Scientist: The target is a CMP/dCMP-type deaminase domain-containing protein from Bradyrhizobium: MDDASGRDEHFLRLSFAAARRSLTRGNHPFGCIVVDADGTVLIETENGYMPDHDATAHAERLAATQACRTLDREVLAKVTLYSSAEPCAMCAGAIYWAGIGRVVYGLSEHRLRGITGNHPENPTLDLPCREVFASGQRPTEVVGPLLEDEAEALHDGVWTK

The starting design is a 63-residue minibinder: VIINMSKNPEVRARMLRRFREVFRRGGRRDGPSADEVAFMREAAERMHASGVLSDEEYYAIYA

How does it sit?

Colleague: All structures and binding outcomes here are predictions from modeled complexes, not measurements. The binder's N-terminal loop pairs backbone to backbone with a target strand at L42 and E44. Its first helix lies against the target's R69–V75 stretch, and its second meets target Q66, R69 and T70. Each mutant is compared with the reference, the best design so far.

Scientist: Binder K7, in the loop, grazes target T40. How does K7→Y affect the predicted favorability of binding?

Colleague: It goes down. Tyrosine rests on target T40, but binder N4 loses its hydrogen bond to target V41, and binder F39 leaves target R69. Those losses may outweigh the gain.

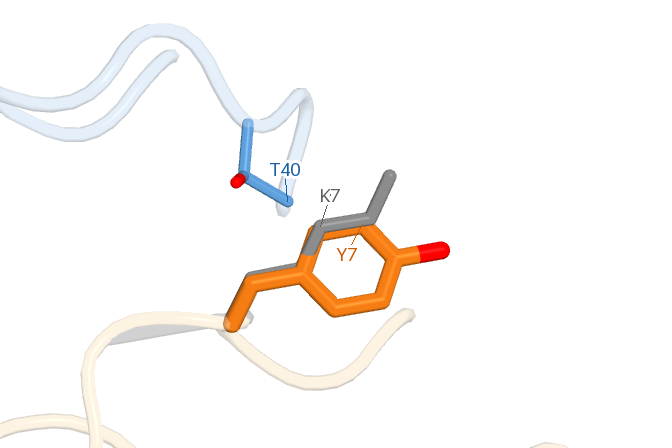
K7→Y beside target T40, with the old side chain gray, the new one orange and target residues blue. The close-ups each come from a single predicted structure, whose polar contacts are dashed; the discussion ignores those that don't recur across predictions.

Scientist: Binder V1 touches target T45 and Q66, while binder N4 hydrogen-bonds to the backbone of target V41 and L42. Does V1→Y with N4→I bind more tightly than the reference?

Colleague: No, less tightly, by prediction, and its placement is uncertain. Either mutation might disturb the strand pairing.

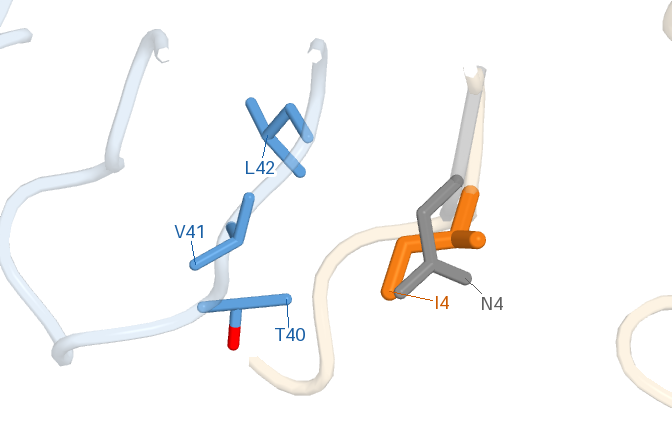
N4→I beside target T40, V41 and L42.

Scientist: Binder F39, on the second helix, lies against target Q66 and R69. Does F39→R make a weaker binder?

Colleague: Not weaker; it is predicted to be about equivalent, so the reference stays. Arginine brings a positive charge near target R69, and the contacts don't explain why that is tolerated.

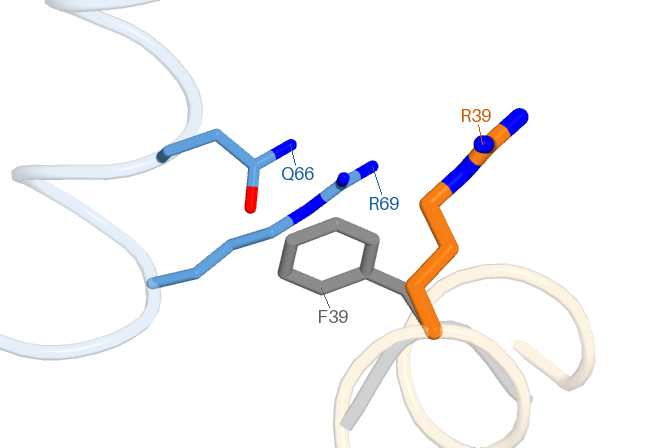
F39→R beside target Q66 and R69.

Scientist: Binder loop residue N8 hydrogen-bonds to target D38, and second-helix M40 contacts target R69 and T70. Should N8→R with M40→Q go into affinity maturation?

Colleague: No; the pair is predicted to undermine binding severely, with no reliable pose. Losing methionine's nonpolar packing or asparagine's hydrogen bond could be responsible.

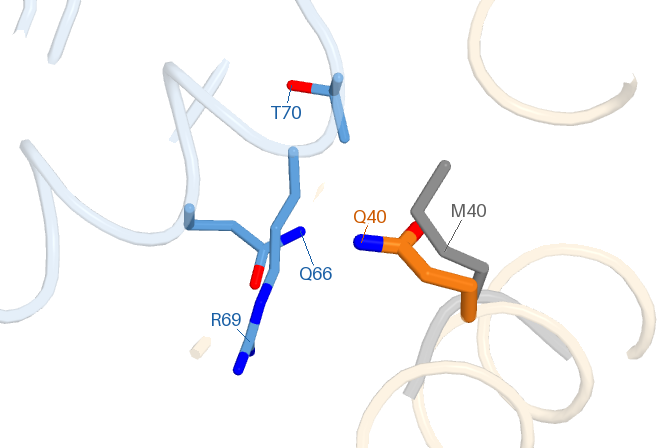
M40→Q beside target Q66, R69 and T70.

Scientist: Binder R18, on the first helix, hydrogen-bonds to target R69's backbone and touches target T70. Is R18→E, with N4→L in the strand-pairing loop, expected to keep, gain or lose binding?

Colleague: It is expected to lose a great deal, and no clear pose emerges. Neither new side chain can donate a hydrogen bond to the target backbone, which may matter.

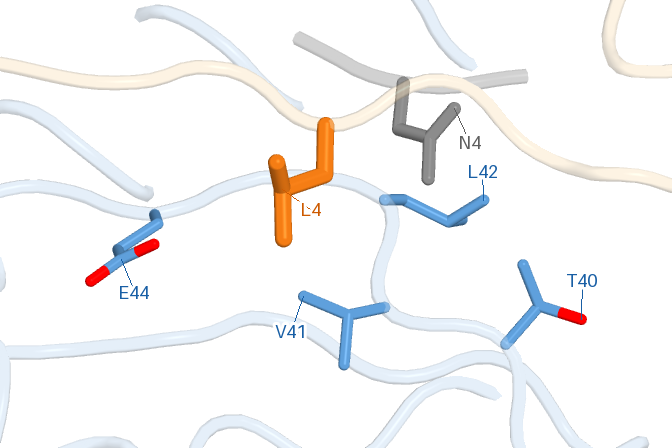
N4→L beside target T40, V41, L42 and E44.

Scientist: Binder R14, on the first helix, forms salt bridges with target D72 and E74, and binder V1 rests on target T45 and Q66. Would V1→L with R14→Q disrupt binding?

Colleague: No, predicted binding improves, and this becomes the reference. Binder Q14 hydrogen-bonds to the backbone of target T70 and D72 and nestles against target L71. Binder L1's backbone bonds to target E44 and Q66, while binder I3 pairs with target L42 and binder I2 moves from target E44 to T70. The rearranged pairing, the glutamine, or both may help.

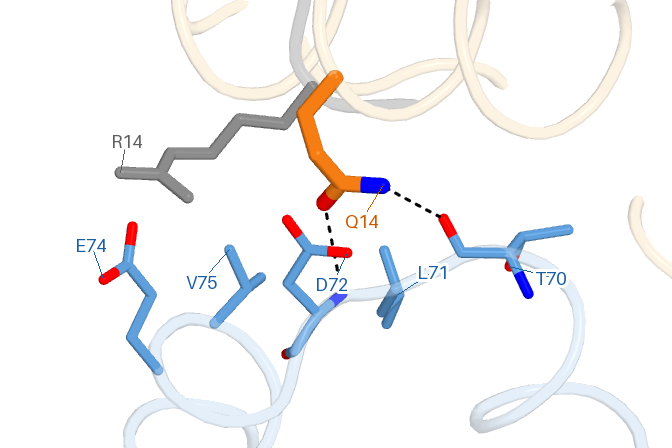
R14→Q beside target T70, L71, D72, E74 and V75.

Scientist: Binder L1 and N4 now pair with target E44 and L42. How does L1→V with N4→I affect the computed favorability of binding?

Colleague: It falls. Binder I4 still pairs with target L42, but binder I3 no longer does, and binder I2 returns to target E44. The older pairing may be less favorable.

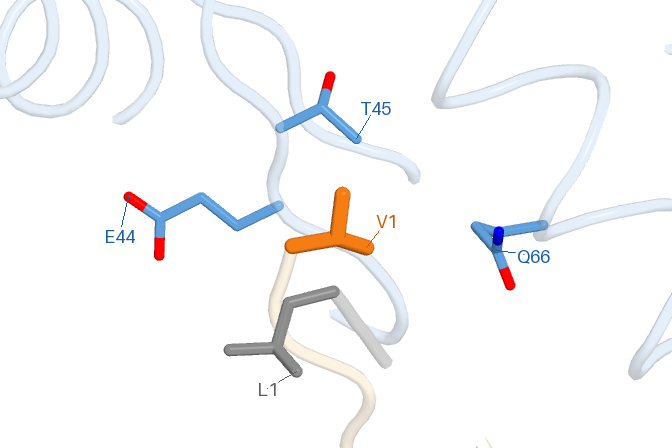
L1→V beside target E44, T45 and Q66.

Scientist: Binder Q14 bonds to the backbone of target T70 and D72. Does Q14→L bind more tightly than the reference?

Colleague: No, it is modeled as binding less tightly. Leucine only brushes target D72, E74 and V75. Its side chain cannot hydrogen-bond, suggesting that glutamine's amide matters.

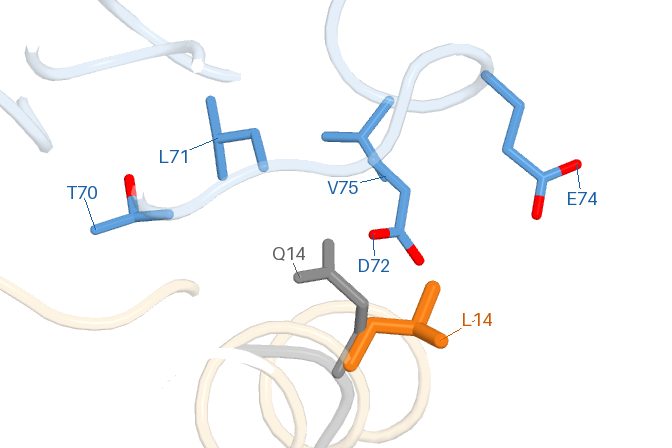
Q14→L beside target T70, L71, D72, E74 and V75.

Scientist: Binder F39 still leans on target Q66 and R69. Does F39→E weaken binding?

Colleague: Yes, the prediction is a weaker binder, although glutamate hydrogen-bonds to target Q66 and forms a salt bridge with target R69. Binder L1 loses its backbone bonds, and the new polar contacts may not repay the cost of shedding water.

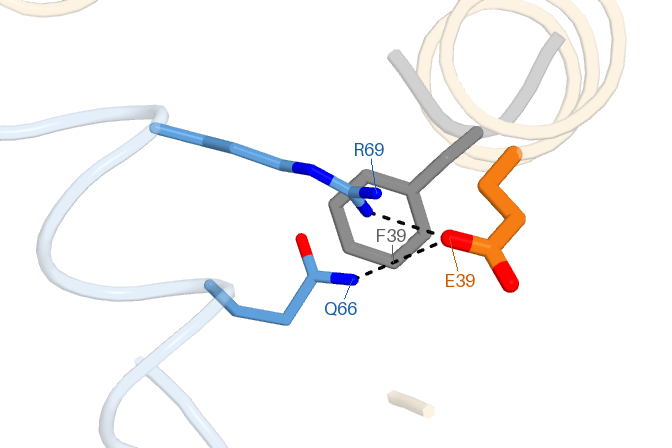
F39→E beside target Q66 and R69.

Scientist: Binder R18 now bonds to the backbone of target C68 and R69 and forms a salt bridge with target D72, which binder Q14 also holds. Should Q14→N with R18→E go forward?

Colleague: No; computed binding is far poorer, with no dependable pose. Asparagine may be too short, and glutamate may repel target D72.

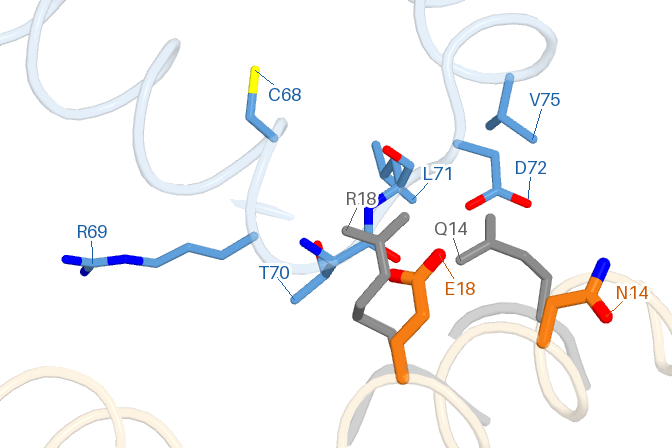
R18→E and Q14→N, laid onto the earlier design's pose, beside target C68, R69, T70, L71, D72 and V75.

Scientist: Binder N8 now just skims target D38, and first-helix F19 touches target T70. Should we expect N8→E with F19→D to keep, gain or lose binding?

Colleague: A large loss is expected, and the pose is unresolved. Repulsion from target D38 or replacing a hydrophobic ring with a charge could explain it.

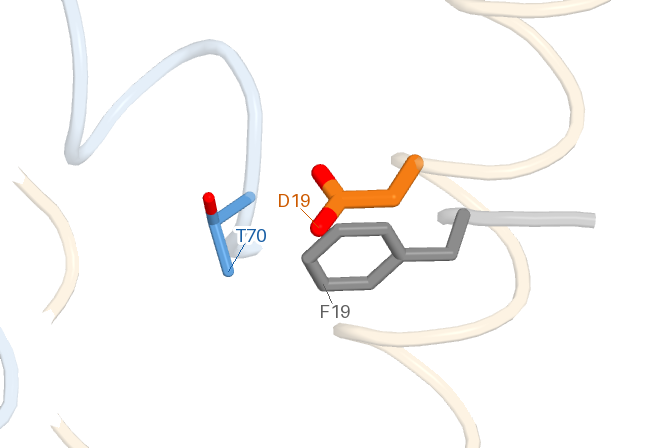
F19→D beside target T70.

Scientist: Binder V11, on the first helix, sits against target V75. Would V11→T disrupt binding?

Colleague: No, it enhances predicted binding and joins L1 and Q14 in the reference. Threonine, similarly shaped but more polar, still touches target V75, while binder F19 leaves target T70. The contacts don't explain the gain.

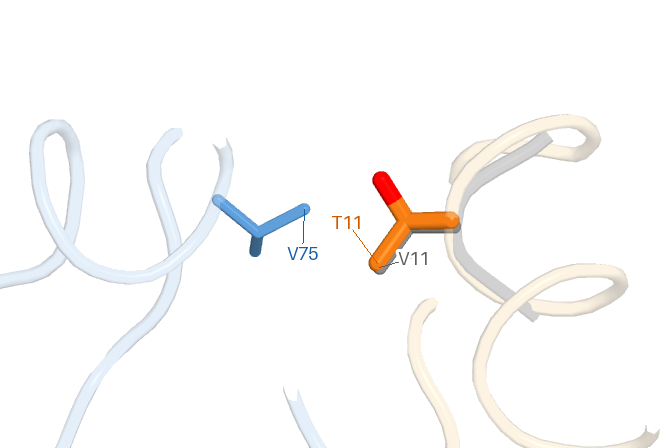
V11→T beside target V75.

Scientist: Binder L1 bonds to target E44 and Q66, and binder Q14 to target T70 and D72. How does reverting both, L1→V and Q14→R, affect modeled favorability?

Colleague: It drops sharply. The salt bridges to target D72 and E74 return, as does the older strand pairing. Together they seem a poor trade for the lost backbone bonds, though the mutations' shares can't be separated.

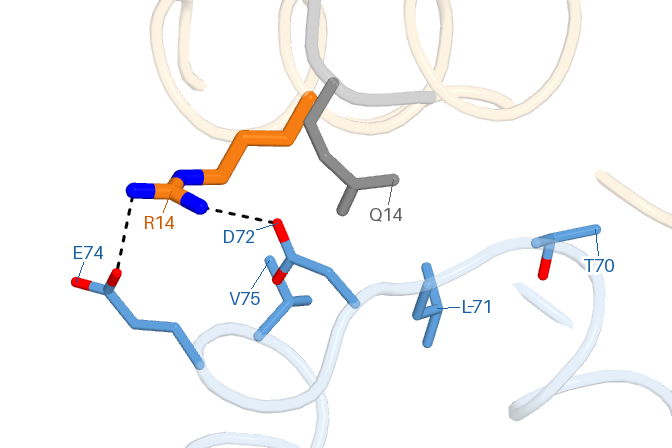
Q14→R beside target T70, L71, D72, E74 and V75.

Scientist: Binder M15, on the first helix, contacts target L71, and E36, on the second, contacts target R69. Does M15→L with E36→D bind more tightly?

Colleague: No, far less tightly in the prediction, with no settled placement. Both side chains are shorter and may no longer fit their partners.

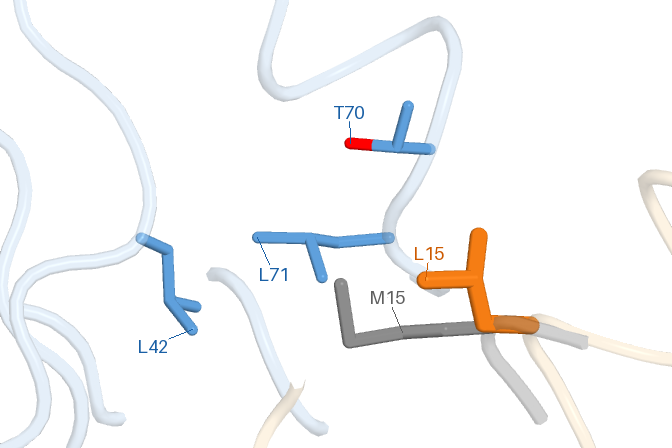
M15→L beside target L42, T70 and L71.

Scientist: Does M15→Y alone, at that contact with target L71, make a weaker binder?

Colleague: Yes, it is predicted to be much weaker, and its pose is uncertain. A rigid ring probably fits poorly where flexible methionine sits.

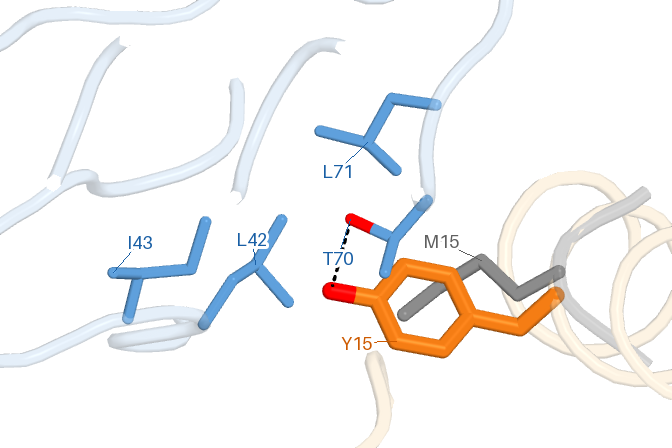
M15→Y beside target L42, I43, T70 and L71.

Scientist: Binder loop residue M5 lightly touches target T40 and L42. Should M5→N with M15→Y go into affinity maturation?

Colleague: No; modeled binding again suffers badly, without a trustworthy pose. The tyrosine could account for that, so asparagine's effect is unclear.

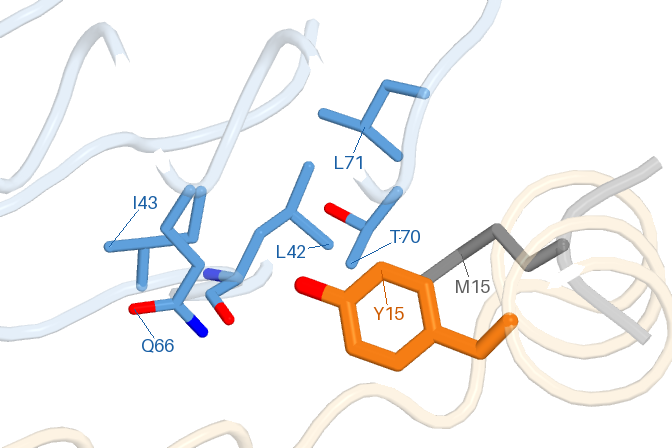
M15→Y beside target L42, I43, Q66, T70 and L71.

Scientist: Binder E36 and F39 both touch target R69, and the ring also meets target Q66. Is E36→Q with F39→K expected to keep, gain or lose binding?

Colleague: A heavy loss is expected. Glutamine stays on target R69 and hydrogen-bonds to target Q66, but lysine finds no lasting contact, and binder L1 loses its backbone bonds. A more positive charge near target R69 may contribute, though arginine alone at binder position 39 is tolerated in the starting design.

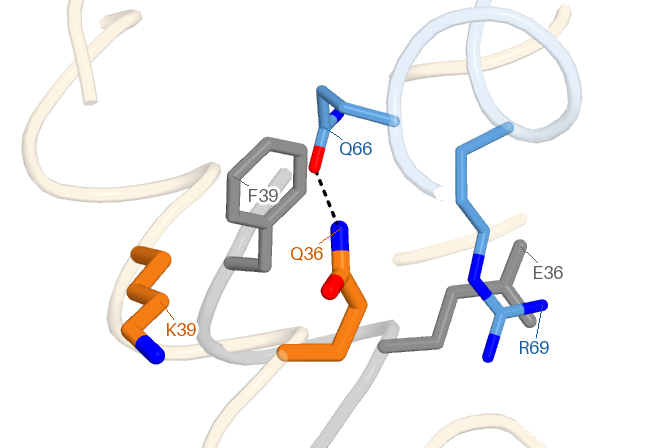
E36→Q and F39→K beside target Q66 and R69.

Scientist: Which design is best overall?

Colleague: The one carrying V1→L, V11→T and R14→Q, predicted to bind far better than the start, with a confidently modeled interface: LIINMSKNPETRAQMLRRFREVFRRGGRRDGPSADEVAFMREAAERMHASGVLSDEEYYAIYA

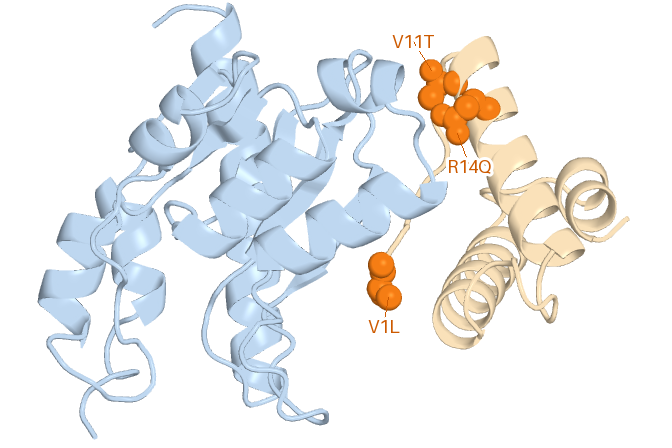
The final complex, with the target pale blue, the binder pale orange and side chains that differ from the start as orange spheres.

Scientist: What does this target want from a binder?

Colleague: The predictions favor hydrogen bonds to its backbone. In the binder's loop, L1, I3 and N4 pair with target E44 and L42, while binder S6 bonds to target D36. On the first helix, the long donors Q14 and R18 reach the target backbone between C68 and D72, small polar T11 meets target V75, and flexible, nonpolar M15 meets target L71. On the second, E36 and the hydrophobic F39 and M40 gather around target R69.

The predictions disfavor tyrosine at binder positions 7 and 15, leucine at 14 and glutamate at 39. Acids at 18 or 19 and hydrophobic residues at 4 also look risky, though they appear only in double mutants. Added salt bridges don't guarantee better predicted binding, so check what each mutation does to the strand pairing.